Engineer: The target is an antirestriction protein from Sphingomonadaceae: MVYAGSVARKGEDGQANEEDKERRISFLKRFTVFNREQIEGLPEDLFPTPAPVIQNRDHRDPRLDSVFSALGVKIVEKDGGAFYSPATDTITMPRFESFTSGNAYYATLAHECAHAVGSIGRLNRETLQKYGTSIAMRAKEEAVAEISAAFVCAALGMEPTEREDHAAYLASWISVLRGDKRAIFQAATAAQAASDFILAAAETATGQQAA

The starting design is a 94-residue minibinder: MKFDEEKNEFEFDKEDFDELIKDYDEDDSYDELFKALINFLKKNVLSGDDFDEENSVKKQVAEDSYGVIIKASSGVYMFVIDLKNKKLEGVRIR

The predicted pose of the binder on its target:
């Protein structure tokens, strides 16, 4: 099944955990280069689990489709932008072919899934519930979604060429928070919870299929 | 419109929002809303600025809300257009 590489690393030795830690540290250090005012307080335990690098694709990837569909959130594709609607519990995505690459599509989908798991019936994040009440709430929730998407994409081995655009976008929202280190730390903690939720849902669905 | 230099935030009122959307007819067209925002900013907010529209970031951030990061000669700005609540928000981020 699609998780075989991750299971082997997790079950085999503590060296895989140390390589995980080194990759997470490297990711955060590159992120810190883009955002040095805000980053120094991120806990090391927020680091992504390593996975095989997935080649950028011009077509759908059934493994990635399965990962995100396992959340049970309705996903519709139509012309326009990407968003999550709490009122209908629905993610709207642009059509797959409108993206420059498959990795761009799945990175955007990971971002919207991060909003979705903040819903009342899931992680119940205040920043999602109060999203439209202020630009600061928008900034906090967008930071959660971008950091979570980065963690999920890293865990799924997605190609790094799309990450610089996401880092710049995240840095813009962090700048709205004007150096509020507490808000940035809370966003990173919430992002770890969101990414764990997404990846756990995918693993549960895979185990049910295998059984 | 007012700009709060301590907060780097714009204060837009309902008249500003109405001016932004006065010629915007097509709710389906994200690009038309972006053009409307750029025209509004050039006329009313950042007149005299050069805009790097090619490197601007446009992203829908909610069902009826659109975020725009604009690089202009005076700075880098983030705007959010909230069509549901008829609200324009803006900050200078750099």
């Amino acid at each position: 099944m699609v998780y075989a590489g991750s299971v082997a690393r997790k079950g085999e030795d503590g060296q895989a955990n140390e390589e995980d830690k080194e990759r997470r540290i490297s990711f955060l250090k590159r992120f810190t280069v883009f955002n040095r005012e805000q980053i120094e307080g991120l806990p090391e335990d927020l680091f992504p689990t390593p996975a095989p690098v997935i080649q950028n694709r011009d077509h759908r990837d059934p493994r990635l489709d399965s990962v995100f569909s396992a959340l049970g959130v309705k996903i519709v594709e139509k012309d326009g932008g990407a968003f999550y609607s709490p009122a209908t519990d629905t993610i709207t995505m642009p059509r797959f072919e409108s993206f420059t690459s498959g990795n761009a599509y799945y990175a955007t989908l990971a971002h919207e899934c991060a909003h979705a798991v903040g819903s009342i019936g899931r992680l119940n994040r205040e920043t999602l519930q109060k999203y439209g009440t202020s630009i600061a709430m928008r900034a906090k929730e967008e930071a959660v979604a971008e950091i979570s998407a980065a963690f999920v994409c890293a865990a799924l081995g997605m190609e790094p060429t799309e990450r610089e655009d996401h880092a710049a976008y995240l840095a813009s929202w962090i700048s709205v928070l004007r150096g509020d280190k507490r808000a940035i730390f809370q966003a990173a903690t919430a992002a770890q919870a969101a990414s764990d939720f997404i990846l756990a849902a995918a693993e549960t669905a895979t185990g049910q299929q295998a059984a | 419109m007012k700009f709060d230099e301590e907060k780097n935030e714009f204060e837009f009122d309902k008249e500003d929002f109405d001016e932004l959307i006065k010629d915007y007819d097509e709710d389906d067209s994200y690009d038309e809303l972006f053009k409307a925002l750029i025209n509004f900013l050039k006329k009313n907010v950042l007149s005299g600025d050069d805009f790097d529209e090619e490197n601007s970031v446009k992203k829908q951030v909610a069902e009826d809300s659109y975020g725009v990061i604009i690089k202009a000669s005076s700075g880098v700005y983030m705007f959010v257009i909230d069509l549901k609540n008829k609200k324009l928000e803006g900050v200078r981020i750099r």

How does it sit?

Analyst: Structures and outcomes here are all computed predictions, not measurements. The binder lays its strands against the target. Binder K59 forms a salt bridge with target E146, while binder Q60, V61 and A62 run past target G81, F83 and Y131. Binder M78 rests on target S172, W173 and V176, and binder D82 and E89 pair with target R138.

Engineer: Is D23→G/S65→Q a gain-of-affinity change?

Analyst: No, predicted affinity drops sharply. Binder D23 has no stable target contact, and S65 only grazes target R138. The mutant cannot be placed reliably, so neither mutation can be singled out.

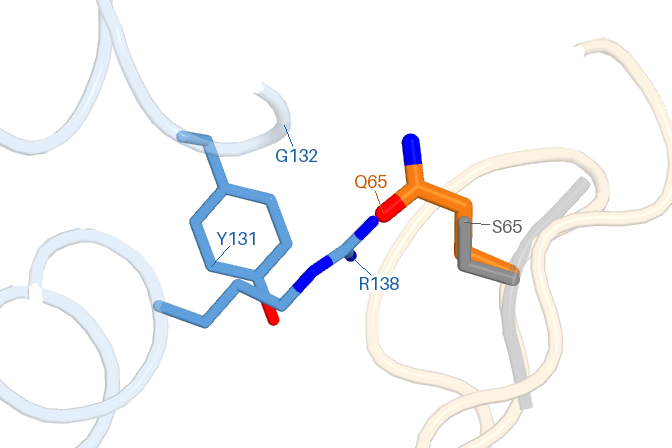
S65→Q overlaid on the earlier pose near target Y131 and R138, with the old side chain gray, the new orange and target residues blue. Here and below, any dashes link polar atoms that lie close in one sampled model; a bond that most other predictions lack is treated as absent in the text.

Engineer: Were the binder to carry K59→E/I93→V, how would it fare?

Analyst: Likely far worse than the start, with no dependable pose. Reversing the charge at binder 59 could turn attraction to target E146 into repulsion, though shortening binder I93, which rests on target S175, may contribute.

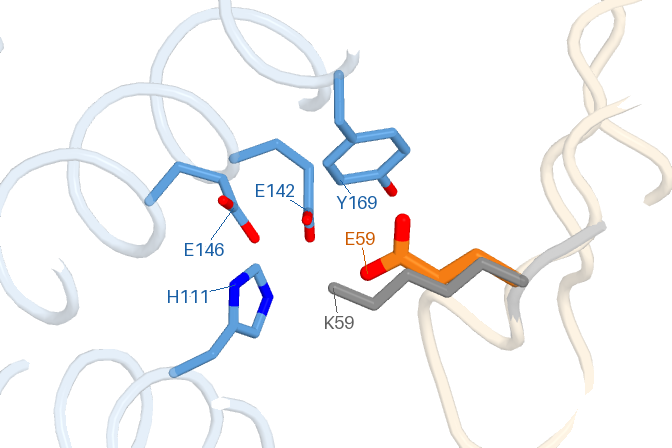
K59→E overlaid on the earlier pose near target E142, E146 and Y169.

Engineer: Does S65→D improve binding, or is it a liability?

Analyst: It's a predicted liability. An acid might seem suited to nearby target R138, but the binder's placement becomes uncertain, and the serine's slight contact doesn't explain why.

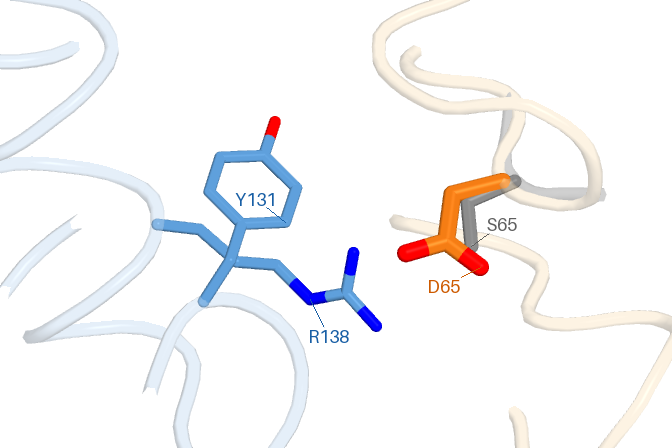
S65→D overlaid on the earlier pose near target Y131 and R138.

Engineer: Does N8→E/D64→N improve complementarity?

Analyst: No, modelled binding worsens greatly. Binder N8 just brushes target R178, and D64 has no lasting partner. Without a trustworthy mutant pose, the cause stays open.

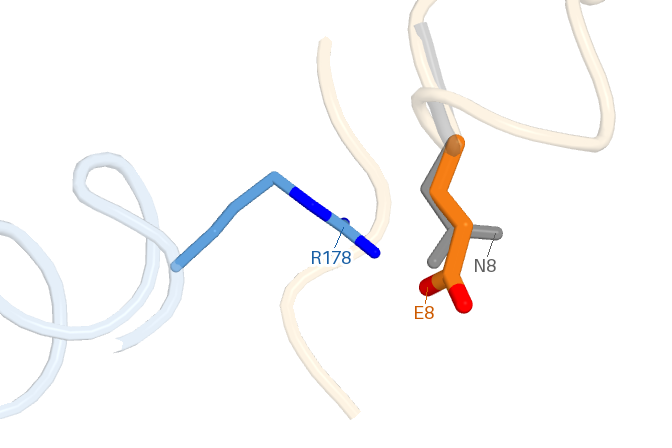
N8→E overlaid on the earlier pose near target R178.

Engineer: Does A62→G gain affinity?

Analyst: No, predicted affinity falls steeply, and no clear pose emerges. Glycine removes the methyl group lying against target Y131 and may also loosen the strand.

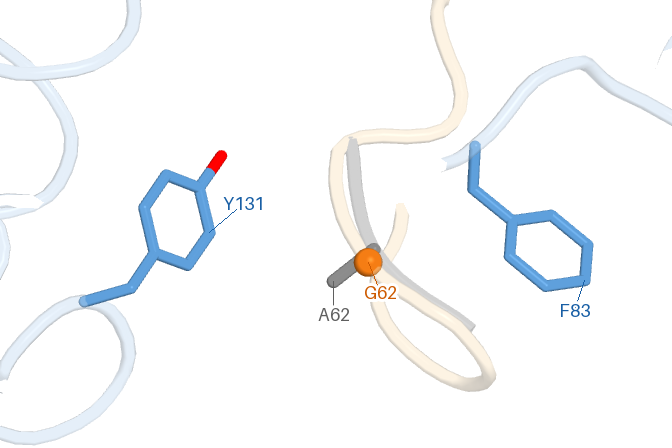
A62→G overlaid on the earlier pose near target F83 and Y131.

Engineer: How would the binder fare with M78→I?

Analyst: Likely far worse than the start, with its placement unresolved. In this setting, shorter, branched isoleucine may fail to span target S172, W173 and V176 as flexible methionine does.

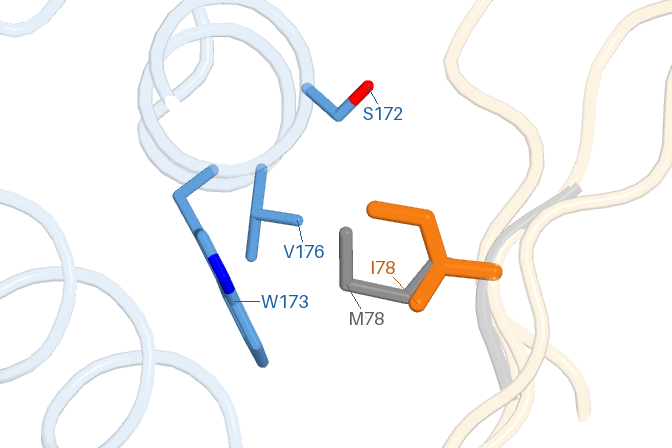
M78→I overlaid on the earlier pose near target S172, W173 and V176.

Engineer: Is V61→A a help or a liability?

Analyst: A serious predicted liability. The valine leans on target Y131 and hydrogen-bonds to it through the backbone. Alanine yields no reliable pose, perhaps because it offers too little nonpolar surface.

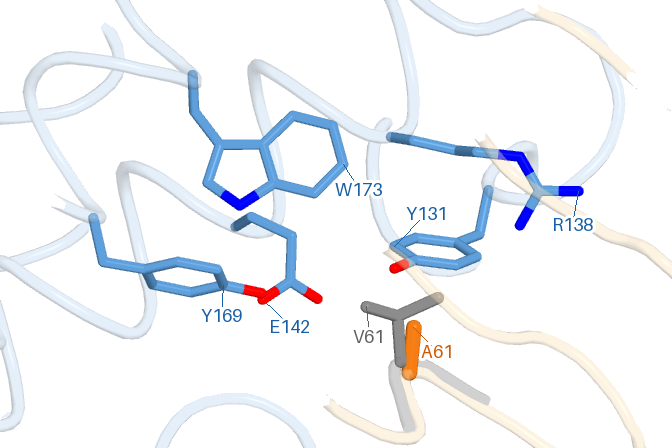
V61→A overlaid on the earlier pose near target Y131 and W173.

Engineer: Does V61→F improve complementarity?

Analyst: Yes, predicted binding improves, and this design becomes the current lead. Phenylalanine still meets target Y131, without the backbone hydrogen bond, and also reaches target R138, E142 and W173. The ring plausibly fills space that valine and alanine cannot. The pose shifts: binder K59 leaves target Y169 but gains a salt bridge to target E112 and a hydrogen bond to target A82's backbone, while binder A62 comes off target Y131.

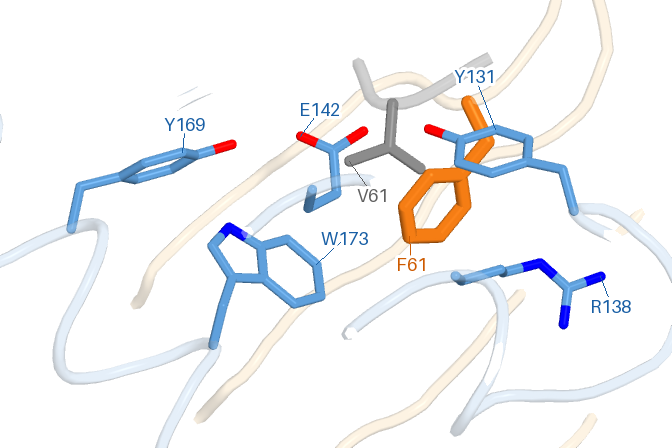
V61→F among target Y131, R138, E142 and W173.

Engineer: Does adding K58→N/A62→G raise affinity?

Analyst: No, computed affinity falls below the current lead's. Before and after, binder 58 only skims target Y169, as binder 62 does target F83. The pose moves, but these contacts offer no explanation.

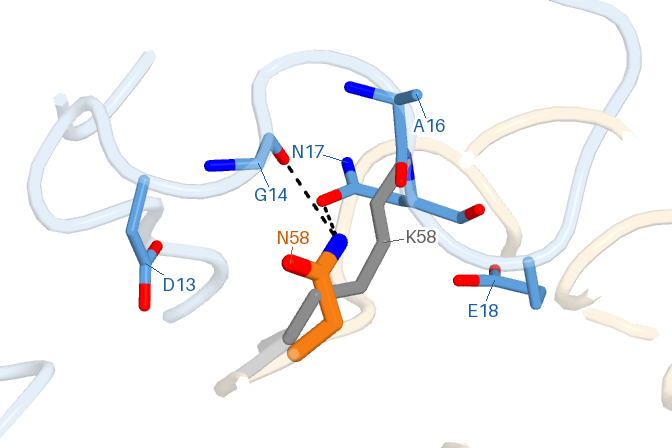
K58→N near target D13, N17 and E18, with the old binder overlaid on the new pose.

Engineer: Were the current lead to carry I69→Y, how would it fare?

Analyst: Likely worse. Isoleucine nestles against target S172, W173 and V176, whereas tyrosine keeps only S172. Its long ring seems a poor match for this patch of helix.

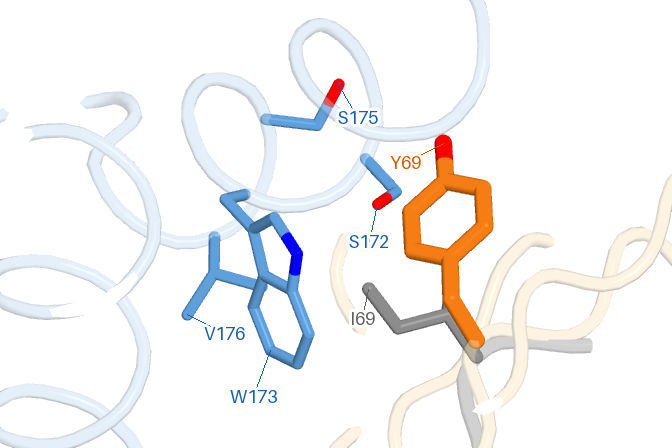
I69→Y beside target S172, W173 and V176.

Engineer: Does V57→K/M78→I improve binding, or is it a liability?

Analyst: It improves predicted binding, so both mutations join F61 in the current lead. Binder 57 trades contact with target Y169 and S172 for a salt bridge to target D165. Binder 78 keeps target I135 and W173 but loses V176, and binder Y30 now reaches target G80. The salt bridge is a tempting explanation, since M78→I alone hurt the starting design. But that was before the pose shifted, so neither mutation can take sole credit.

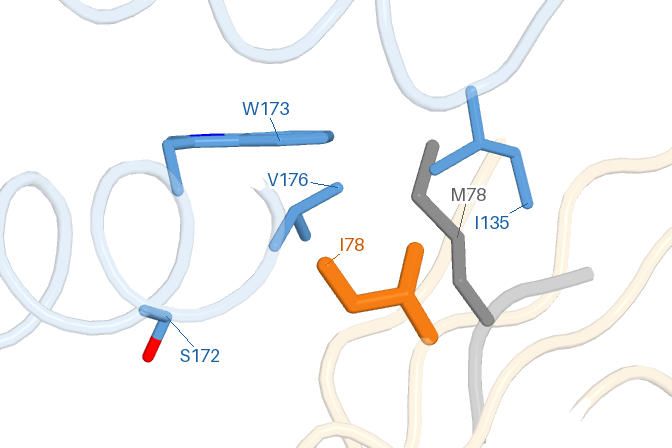
M78→I beside target I135, W173 and V176.

Engineer: Does N8→Y/G90→N make the surfaces fit better?

Analyst: No, modelled binding is much worse, and the binder adopts a different pose. Binder 8 loses its faint touch on target R178, while binder 90 still only grazes target I135. Neither contact accounts for so large a drop.

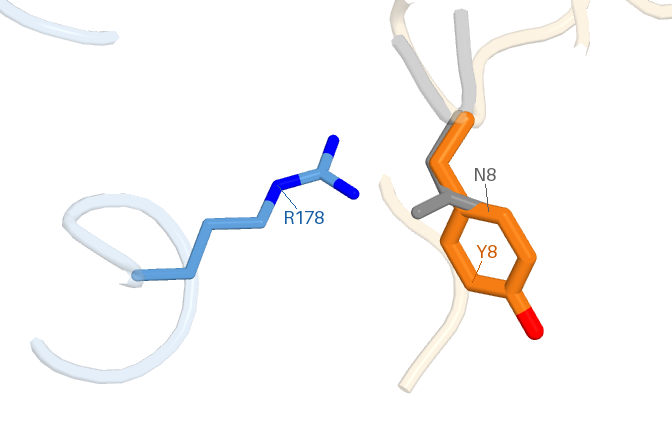
N8→Y with target R178.

Engineer: Is I78→L a gain-of-affinity mutation?

Analyst: No, it greatly reduces predicted affinity. Leucine keeps target W173 but loses target I135, suggesting that shape matters here even at equal size. Binder K59 also rearranges, gaining target H111 and E142 while losing its hydrogen bond to target A82.

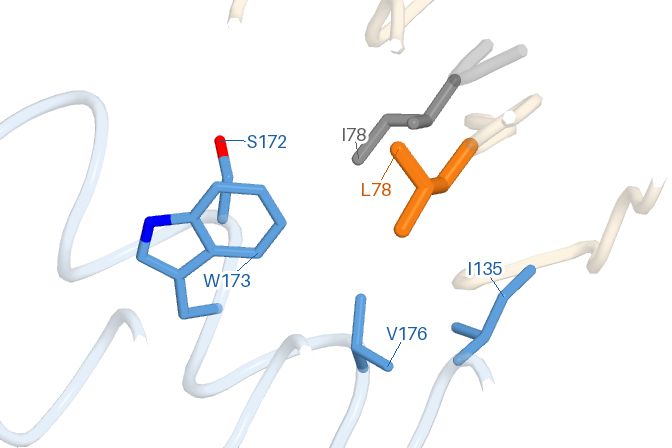
I78→L beside target I135 and W173.

Engineer: How would E89→R fare against the current lead?

Analyst: Likely far worse. Arginine keeps the contact with target I135 and even adds a hydrogen bond to target G132's backbone, so the contacts don't explain it. One possibility is repulsion from target R138, the glutamate's partner in the starting design.

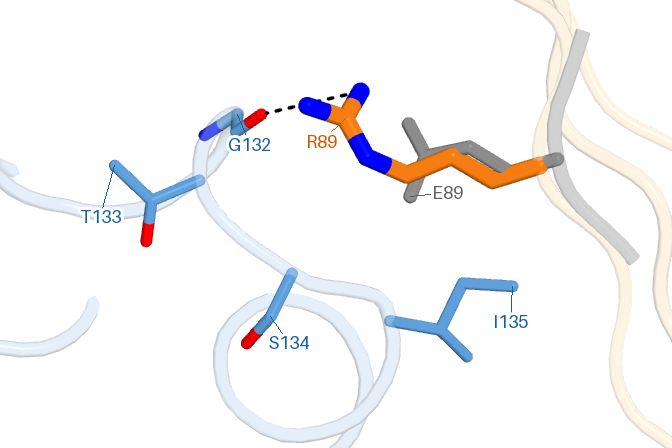
E89→R beside target G132 and I135.

Engineer: Does V91→W help binding or hinder it?

Analyst: It helps predicted binding and is kept. Like valine, tryptophan lies against target I135, and its broad ring may cover that nonpolar side chain more fully. Binder V80 and E89 give up their contacts with target I135, and binder K59 regains target Y169.

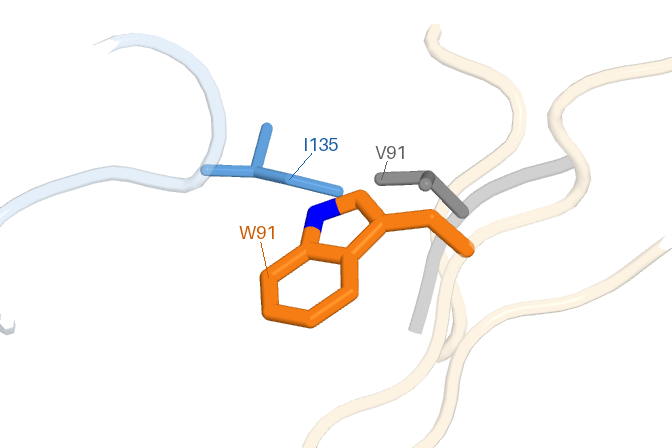
V91→W beside target I135.

Engineer: Which design is best overall?

Analyst: The one carrying V57→K/V61→F/M78→I/V91→W, predicted to bind far better than the start, with a confidently modelled interface: MKFDEEKNEFEFDKEDFDELIKDYDEDDSYDELFKALINFLKKNVLSGDDFDEENSKKKQFAEDSYGVIIKASSGVYIFVIDLKNKKLEGWRIR

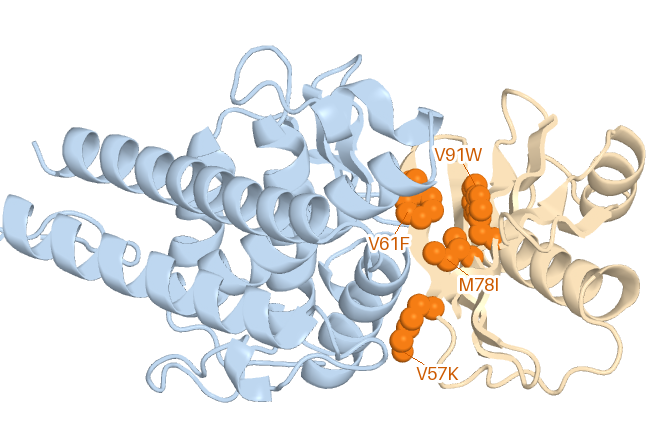
The final complex, with the target pale blue, the binder pale orange and the mutated side chains as orange spheres.

Engineer: What does this target want from a binder?

Analyst: The predictions favor large aromatics at two binder positions: phenylalanine at 61, against target Y131, E142 and W173, and tryptophan at 91, over target I135. They favor lysines at binder 57 and 59, pairing with target D165 and E112, while binder Q60 hydrogen-bonds to target G81's backbone. Isoleucine suits binder 69, against target Y169 and S172. It also serves at binder 78, bridging target I135 and W173, though it is favored only alongside K57 and F61.

The predictions argue against shrinking binder 61 or 62, and against aspartate at 65, tyrosine at 69, leucine at 78 or arginine at 89. An acid at binder 59 also looks unfavorable, although it appears only with a second mutation.